The target is a bacterial Fis family transcriptional regulator.

Target sequence: MRNRLKNALSLMDCQTTESLISQFLPHCFSRSSLSALAVMVLSPRDNRLLSYSVDYAQPQVTTGLLDTDASDIRQPLVQVTFSRTPTCWENLSQGSHLEDSSLKTFIRGLPANTGIHGFPFCDHEGKPAGAICRLGTDLSHKEHEKGMTAIYYRIFCHHYGTLTRRMQIRTQNQQLHKLLQLAQEKERRLEAMMTHTMVTPALSQVSAPDLSGISDLTEALDRYESDILTYRMQADNDDLKEVATKLNMSKRALVYKLKKYGYLS

Starting nanobody, numbered sequentially along the chain: QVQLVESGGGLVQAGGSLRLSCAASRSDFIVLYMGWYRQAPGKQRELVADIAEDGSTYYADSVKGRFTIARDNAKNTAYLQMNSLKPEDTAVYYCNAFVQGDYSRNLWGQGTQVTVSS

Modelled complex:
């Protein structure tokens, strides 16, 4: 009991979602009578569920065996992931959509009456992030609510949300660094343009942008306006109201300009 | 406890039509999808058609174009219109509903015999 609690709490030391899954799966599987244990992770960019699984034939965490298309709303793994409640199929050979699925292939190595018991989990914003999937025979829909299994699952789901928050913050910081680099480059180009308007090398230091390359005033002003709008939109996470306020322009005018420059369709 | 009430089976000549219906005994459950499986003698049970809460449908290739599924979400009832019936459509048709409650799970009807004579 005490060592199992310490092992459950050690999940909170994981610094990435992949390490959390890799520690969770073998630990929970080895202490179970399940035929397999999996974690499905939603990849919204690809609209896919990506799998991490263990079974007796694959006691180390294996990836990819249960990968599936997240748009297949009848597939059990998709149903579990987008469900608001735990979900059970007592026998996957009946009442589920297994045709042409990775799940059908996966369960061929398992007992014929294998069922699945799925537990959805969310990210830090409460959006679907994945599911813990138990595969076996004689699954009780309430066995997971008791004892150390309940503790492991609760710790996993909580820490997963913590880690997704950390990942989002890192991504935002990387985007901010890229925007700063773009703004600095454009500032350097403006400074170079101002320097290039110097005609006299000896008598006065007049720094001005190089305007000699401008052959269409409207086009040059439009390019500058487009750069401003693009920078501000990215800085404020495409919040039209916030951008319009900061640029002292109407929301309608902002939308018109963004469509003109192809930022919006 | 929620039960599925099936109706509409029977005997029909090839080329004929039948309409199956399946109703959940209570309307206060959310039914995520409803549909029919069928099982012919000596064959495995196969999915025929289903319809999700949002109205999206699935049809097996063997019935596409001949069968139409619809649902009335207010009554938690699904309907399967079976047209241009063939002898190979002869089977026991089982209503299946995937329901959301404290625990999401499948419910099954008792089955309805459909026999298509040549």
């Amino acid at each position: 009991m005490r060592n199992r609690l310490k092992n459950a709490l050690s999940l909170m030391d994981c610094q990435t979602t992949e390490s959390l899954i890799s520690q969770f799966l073998p630990h929970c599987f080895s202490r179970s009578s399940l035929s397999a244990l999996a974690v499905m992770v939603l990849s919204p960019r690809d609209n896919r569920l990506l799998s991490y699984s263990v079974d007796y034939a694959q006691p180390q965490v294996t990836t990819g065996l249960l990968d599936t298309d997240a748009s297949d709303i009848r597939q059990p793994l998709v149903q579990v992931t987008f469900s608001r409640t735990p979900t059970c199929w007592e026998n996957l050979s009946q009442g589920s959509h297994l045709e042409d699925s990775s799940l059908k292939t996966f369960i061929r190595g398992l007992p014929a009456n294998t069922g699945i018991h799925g537990f959805p989990f969310c990210d830090h914003e409460g959006k679907p992030a994945g599911a813990i999937c138990r595969l076996g025979t004689d699954l009780s829909h309430k066995e997971h609510e008791k004892g150390m299994t309940a503790i492991y699952y609760r710790i996993f789901c909580h820490h997963y949300g913590t880690l997704t928050r950390r990942m989002q913050i890192r991504t935002q910081n990387q985007q901010l660094h890229k925007l700063l680099q773009l703004a600095q480059e454009k500032e350097r180009r403006l400074e170079a343009m101002m320097t290039h308007t110097m005609v006299t090398p000896a008598l006065s230091q007049v720094s001005a942008p190089d305007l000699s390359g401008i052959s269409d005033l409207t086009e040059a002003l439009d390019r500058y306006e487009s750069d401003i709008l693009t920078y501000r939109m990215q800085a404020d996470n495409d919040d039209l109201k916030e951008v319009a306020t900061k640029l002292n322009m109407s929301k309608r005018a902002l939308v018109y300009k963004l469509k003109k420059y192809g930022y919006l369709s | 406890q929620v039960q599925l009430v099936e109706s509409g089976g029977g005997l029909v000549q090839a080329g004929g039509s039948l309409r199956l219906s399946c109703a959940a005994s209570r309307s206060d459950f959310i039914v995520l999808y409803m549909g029919w499986y069928r099982q012919a003698p000596g064959k495995q049970r196969e999915l025929v058609a289903d319809i999700a809460e949002d109205g999206s449908t699935y049809y097996a290739d063997s019935v596409k174009g001949r069968f139409t599924i619809a649902r009335d979400n207010a009554k938690n009832t699904a309907y399967l219109q079976m047209n241009s019936l063939k002898p190979e459509d002869t089977a026991v048709y089982y209503c299946n509903a995937f329901v959301q409650g404290d625990y999401s799970r499948n419910l099954w009807g008792q089955g309805t015999q459909v026999t298509v004579s040549s």

All structures here are computed models of the complex, and all binding outcomes are predictions drawn from them, not measurements.

## Design 1: Phe98His

In the starting design, the first parent, Phe98 of CDR3 rests against Thr87 and Trp89 on a target strand. Phe98His is expected to weaken binding, and the parent is kept. The variant cannot be placed reliably on the target. A smaller, more polar ring probably suits the tryptophan surface less well.

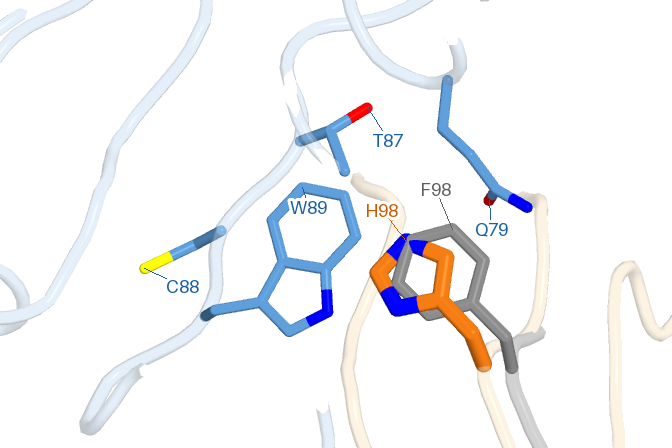
Phe98His near target Gln79, Thr87, Cys88 and Trp89, with the old side chain gray, the new one orange and target residues blue. The close-ups each come from a single predicted structure, whose polar contacts are dashed; some don't hold up in repeat predictions, and the text doesn't count them.

## Design 2: Ser104Val

Ser104 of CDR3 hydrogen-bonds to target Thr85, lies against Thr87 and pairs its backbone with Pro86 and Cys88. Compared with the parent, Ser104Val is judged worse in predicted binding and is dropped. No dependable binding mode emerges. Valine lacks the hydroxyl and adds a branch, perhaps crowding the closely paired backbones.

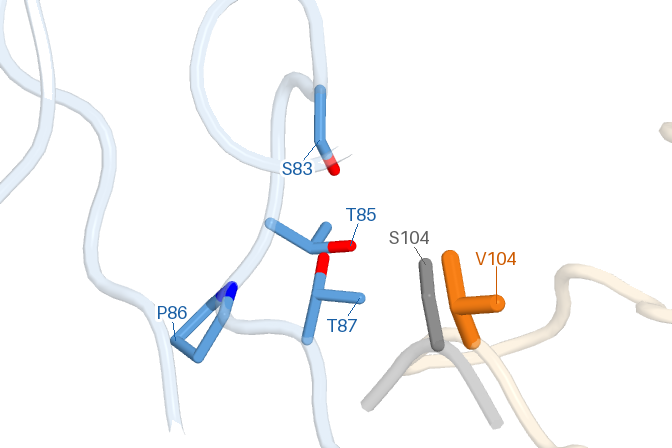
Ser104Val overlaid on the parent's pose, with target Ser83, Thr85, Pro86 and Thr87.

## Design 3: Asp50Gly

Asp50 of CDR2 lies against Arg74, in a target loop, and forms a salt bridge with it. The predicted consequence of Asp50Gly is a loss of binding, so aspartate stays. The model finds no convincing placement, plausibly because glycine leaves the arginine without its counter-charge.

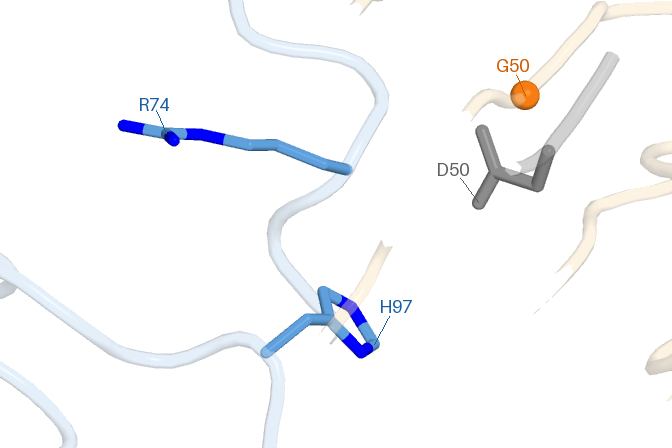
Asp50Gly with target Arg74 and His97.

## Design 4: Phe98Tyr/Ser104Asn/Arg105Gly

In CDR3, Phe98 contacts target Thr87 and Trp89, Ser104 bonds along Thr85 to Cys88, and Arg105 grazes Cys88. Phe98Tyr/Ser104Asn/Arg105Gly behaves in the model as a compromised binder and is discarded. Its position on the target is uncertain. Added bulk at 98 or 104, or a more flexible backbone at 105, could each be responsible.

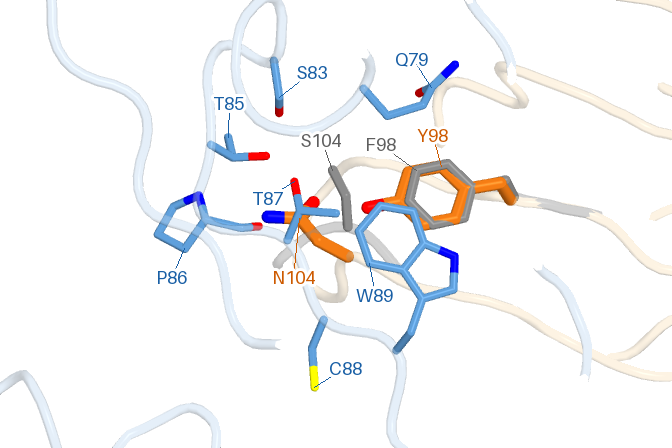
Ser104Asn and Phe98Tyr overlaid on the parent's pose, with target Gln79, Ser83, Thr85 to Cys88 and Trp89.

## Design 5: Leu32Lys/Tyr58Lys/Tyr103Ile

Leu32 of CDR1 brushes target Gln79, and Tyr58 of CDR2 contacts Arg74 and His97. Tyr103 of CDR3 spreads over target Pro86, Cys88, His117 and His141. Leu32Lys/Tyr58Lys/Tyr103Ile is a stronger predicted binder and becomes the parent.

Lys32 remains marginal, Lys58 keeps only the Arg74 contact, and Ile103 skims Pro86, Cys88 and His141. The backbone of binder Gly101 gains a hydrogen bond to target Thr85. CDR3 may sit better despite the reduced side-chain contact, but no single mutation can be credited.

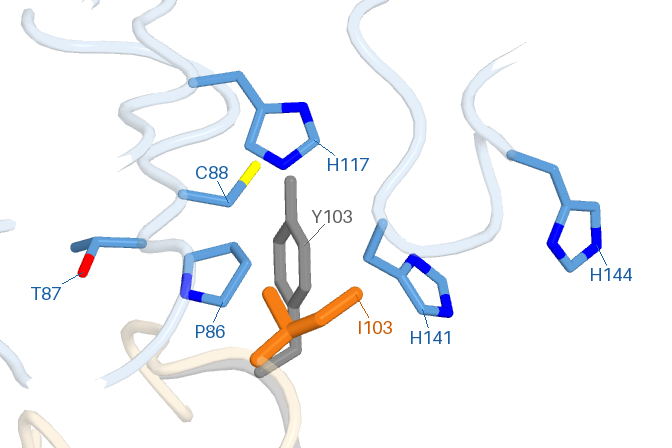
Tyr103Ile with target Pro86, Thr87, Cys88, His117, His141 and His144.

## Design 6: Tyr33Leu

Tyr33 of CDR1 leans on target His97. Tyr33Leu is expected to improve binding and is carried forward. Leu33 contacts target Arg74 instead, while binder Phe98 loses touch with target Trp89. A medium-sized aliphatic side chain may fit well along the arginine's hydrocarbon stem, complementing the salt bridge at its tip.

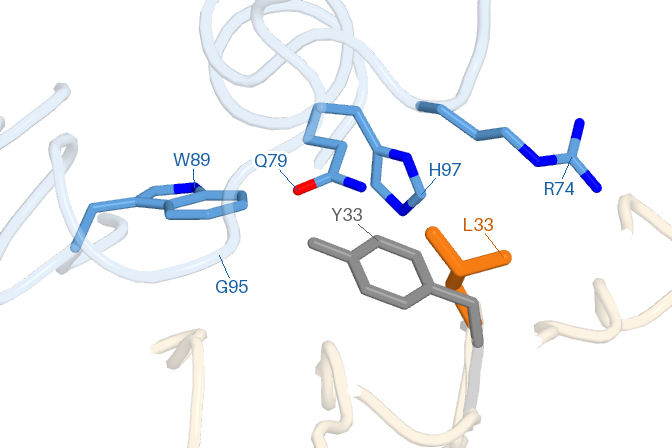
Tyr33Leu with target Arg74, Gln79, Trp89, Gly95 and His97.

## Design 7: Leu33Ala

The parent's Leu33 sits against target Arg74. The Leu33Ala variant is judged far worse in predicted binding, and leucine is retained. The complex has no well-defined arrangement. A methyl group is probably too short to reach the arginine, so small size alone does not explain leucine's advantage over tyrosine.

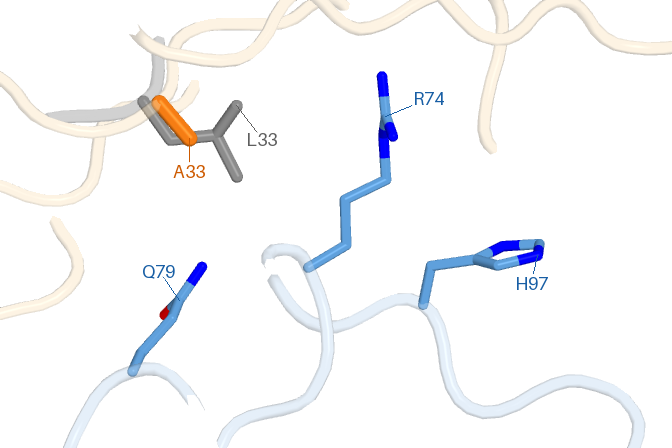
Leu33Ala with target Arg74, Gln79 and His97.

## Design 8: Ser104Tyr

Ser104 still bonds to target Thr85, Pro86 and Cys88 and touches Thr87. For Ser104Tyr, the computed result is a large loss of binding, and the parent stands.

The binder shifts, with Tyr104 meeting target Phe82. Binder Leu33 picks up target Ile73, and framework Gln44 reaches target Glu90 and Asn91. However, the hydrogen bonds from binder Gln100 to target Ser83 and from Gly101 to Thr85 disappear, as does Phe98's contact with Thr87. The ring seems too large for the serine's site.

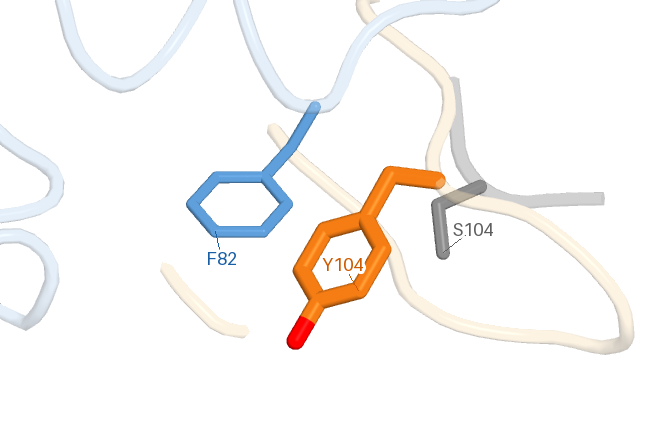
Ser104Tyr with target Phe82, the parent overlaid on the variant's pose.

## Design 9: Ser104Glu

Ser104Glu puts a longer, charged side chain in place of the serine that lies along target Thr85 to Cys88. The variant behaves as a severely compromised binder in the prediction and is set aside. The pose moves again, bringing Glu104 against target Arg84, and binder Gln100 and Gly101 lose their hydrogen bonds. Polarity alone appears insufficient, since this site seems to need a small side chain.

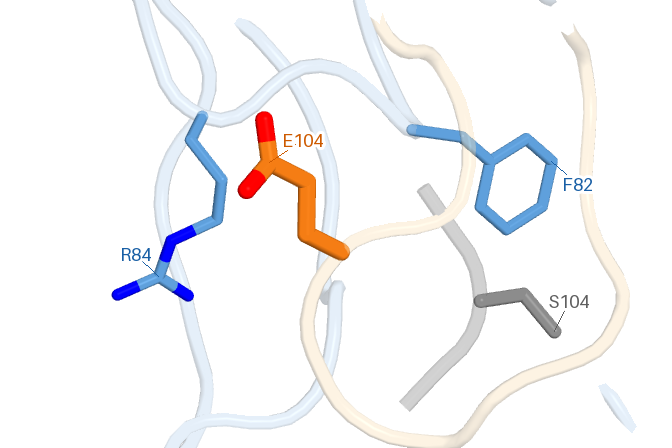
Ser104Glu with target Phe82 and Arg84, the parent overlaid on the variant's pose.

## Design 10: Asp50Lys

Asp50Lys reverses the charge of the binder residue salt-bridged to target Arg74. It gives a much weaker predicted binder and is not kept. No trustworthy complex is obtained. Like glycine, lysine removes the salt bridge, and it probably repels the arginine as well.

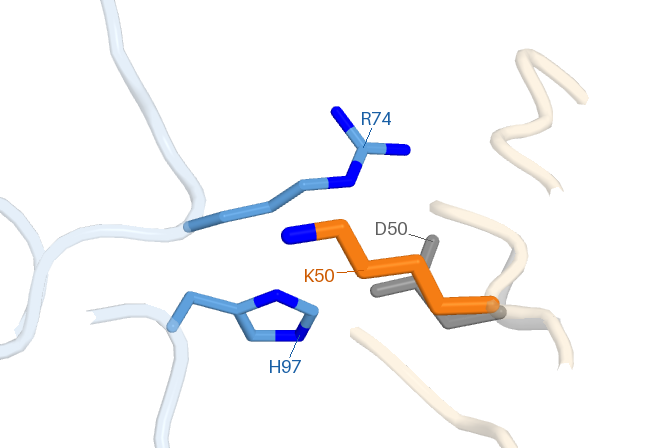
Asp50Lys overlaid on the parent's pose, with target Arg74 and His97.

## Design 11: Gln100Met

Gln100 of CDR3 hydrogen-bonds to the backbone of Ser83 in a target loop. Gln100Met is expected to weaken binding, so the parent is unchanged. Met100 makes only glancing contact with target Arg84. Methionine is similar in length but has no amide, which suggests that this spot prefers a polar group.

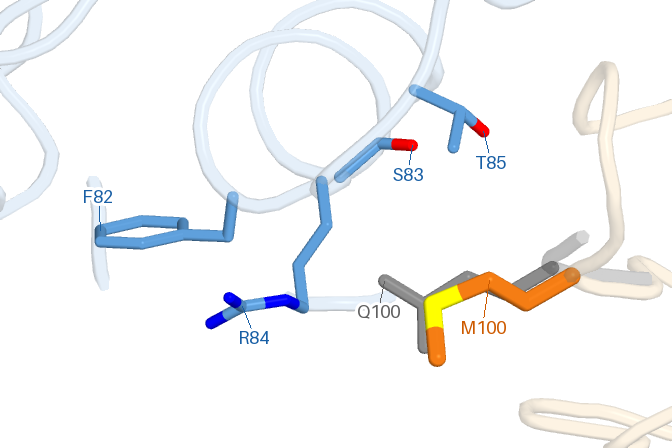
Gln100Met with target Phe82, Ser83, Arg84 and Thr85.

## Design 12: Asp50Leu/Phe98Ile/Ile103Thr

In the parent, Asp50 pairs with target Arg74, Phe98 contacts Gln79 and Thr87, and Ile103 rests on His141. Set against it, Asp50Leu/Phe98Ile/Ile103Thr has far poorer predicted binding and is dropped. The model cannot settle on a placement. Losing the salt bridge is a likely contributor, given the other mutations at position 50, but the effects cannot be separated.

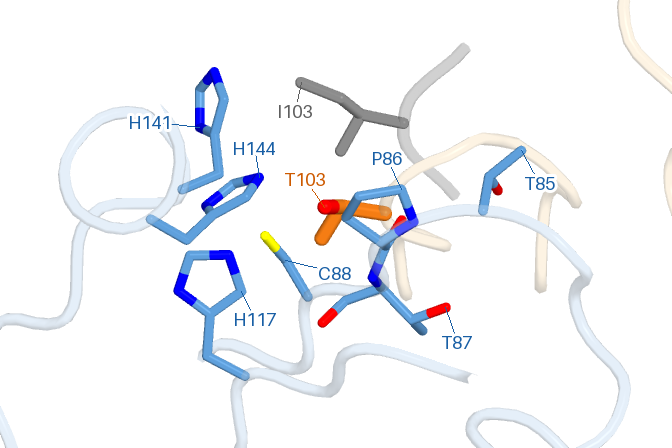
Ile103Thr overlaid on the parent's pose, with target Thr85 to Cys88, His117, His141 and His144.

## Design 13: Gln100Pro/Ile103Leu/Asn106Leu

Within CDR3, Gln100 bonds to target Ser83 and Ile103 contacts His141, while Asn106 pairs its backbone with Cys88 and lies against Trp89. Gln100Pro/Ile103Leu/Asn106Leu brings a large predicted loss of binding and is not adopted.

The binder takes a different pose. Pro100 has no persistent partner, Leu103 meets target Lys127, and Leu106 contacts Gln79 and Phe82, pairing with the latter's backbone. Proline may distort the loop, though no mutation is isolated here.

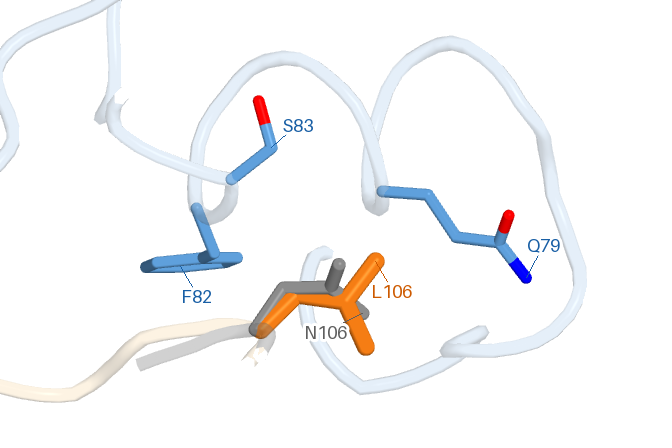
Asn106Leu with target Gln79, Phe82 and Ser83, the parent overlaid on the variant's pose.

## Design 14: Asn106Gln

Asn106Gln lengthens the amide side chain of the residue that contacts target Cys88 and Trp89. In the model, the variant binds about as well as the parent, which is retained.

Gln106 keeps the Trp89 contact but trades the Cys88 pairing for a hydrogen bond to the target's Gly95 backbone. Binder Ser56 gains a backbone hydrogen bond to target Arg74, and Phe98 regains Trp89, while Gln100 loses its bond to Ser83. These exchanges appear to cancel, so the Ser83 bond may be replaceable.

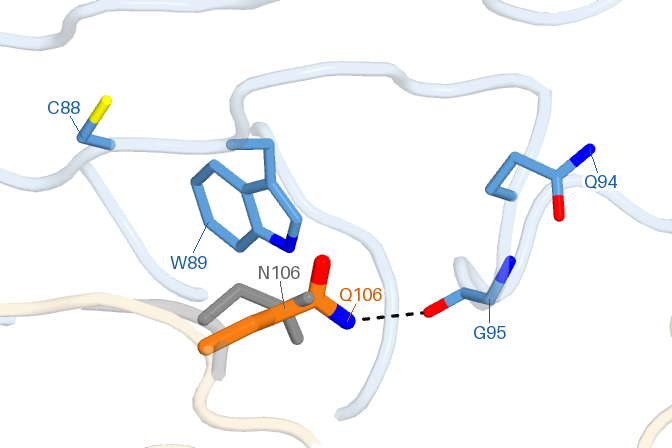
Asn106Gln with target Cys88, Trp89, Gln94 and Gly95.

## Design 15: Arg105Tyr

Arg105 of CDR3 makes only faint contact with target Cys88 and Glu90. Arg105Tyr is a stronger predicted binder and becomes the parent. Tyr105 lies firmly against Cys88. The flat ring probably covers this nonpolar strand residue better than a flexible arginine, which had formed no salt bridge with Glu90.

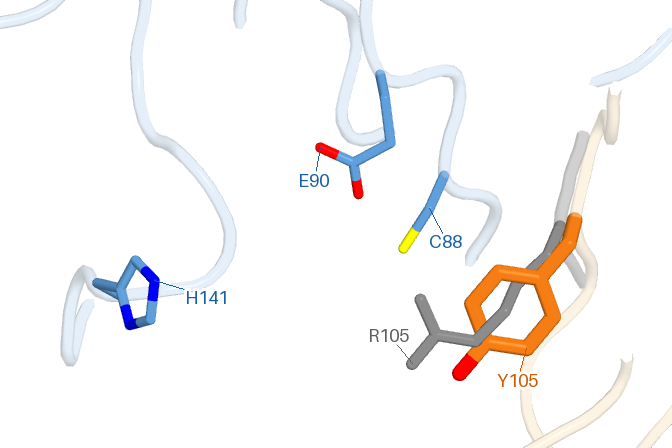
Arg105Tyr with target Cys88, Glu90 and His141.

## Design 16: Leu33Phe

In the current parent, Leu33 contacts target Ile73 and Arg74. Leu33Phe is expected to weaken binding greatly, and leucine stays. Phe33 keeps both partners and adds target Gln79, so the contacts do not explain the loss. Since tyrosine also fares worse than leucine, a rigid ring may fit this space poorly.

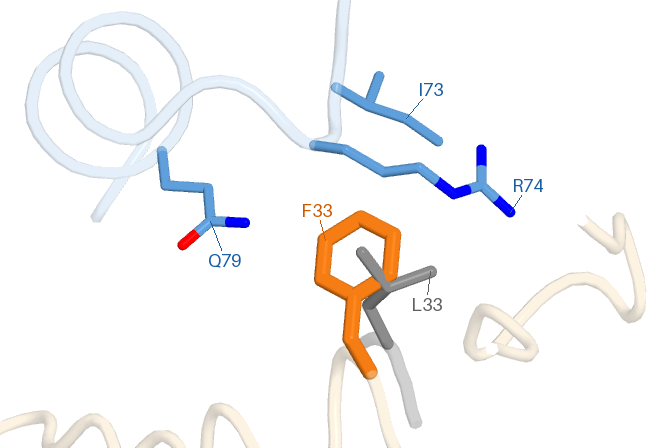
Leu33Phe with target Ile73, Arg74 and Gln79.

## What the predictions favor

The best design overall is design 15, which carries Leu32Lys/Tyr33Leu/Tyr58Lys/Tyr103Ile/Arg105Tyr. Its predicted binding is far better than that of the starting nanobody, and its modeled interface is moderately confident.

Final sequence: QVQLVESGGGLVQAGGSLRLSCAASRSDFIVKLMGWYRQAPGKQRELVADIAEDGSTKYADSVKGRFTIARDNAKNTAYLQMNSLKPEDTAVYYCNAFVQGDISYNLWGQGTQVTVSS

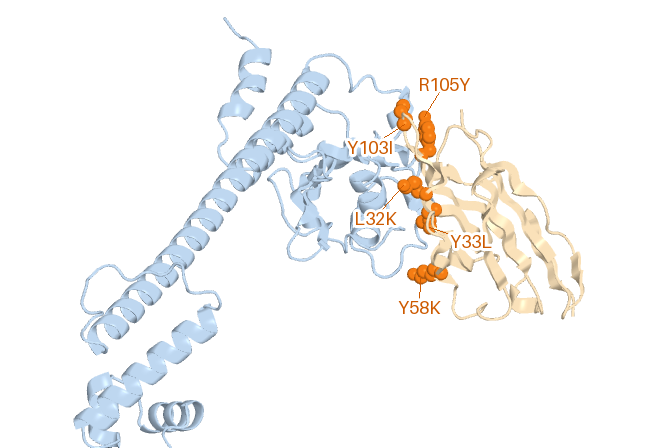
The final complex, with the target pale blue, the binder pale orange and side chains that differ from the start as orange spheres.

At target Arg74, the predictions favor a negative charge from binder Asp50 and a medium-sized aliphatic side chain at 33, where leucine also reaches target Ile73. Binder Lys58 lies close to the same arginine despite their like charges. It arrived together with Lys32 and Ile103, so none of these is shown to help individually.

Along target Ser83 to Trp89, they favor a CDR3 held by backbone hydrogen bonds from Gly101, Ser104 and Asn106. Position 104 calls for a small hydroxyl-bearing side chain, and 105 for a ring against target Cys88. Amides suit 100 and 106, with asparagine and glutamine about equal at 106. Phenylalanine is preferred to histidine at 98, where it finally contacts target Gln79 and Ser83. Framework Tyr37 and Arg45 add contacts with target His97 and Gln94, but neither is varied.

The predictions argue against removing or reversing the charge at 50, placing alanine or an aromatic ring at 33, making 100 nonpolar, and enlarging Ser104. New contacts gained by shifting CDR3 away from the target strand do not make up for the pairing it loses.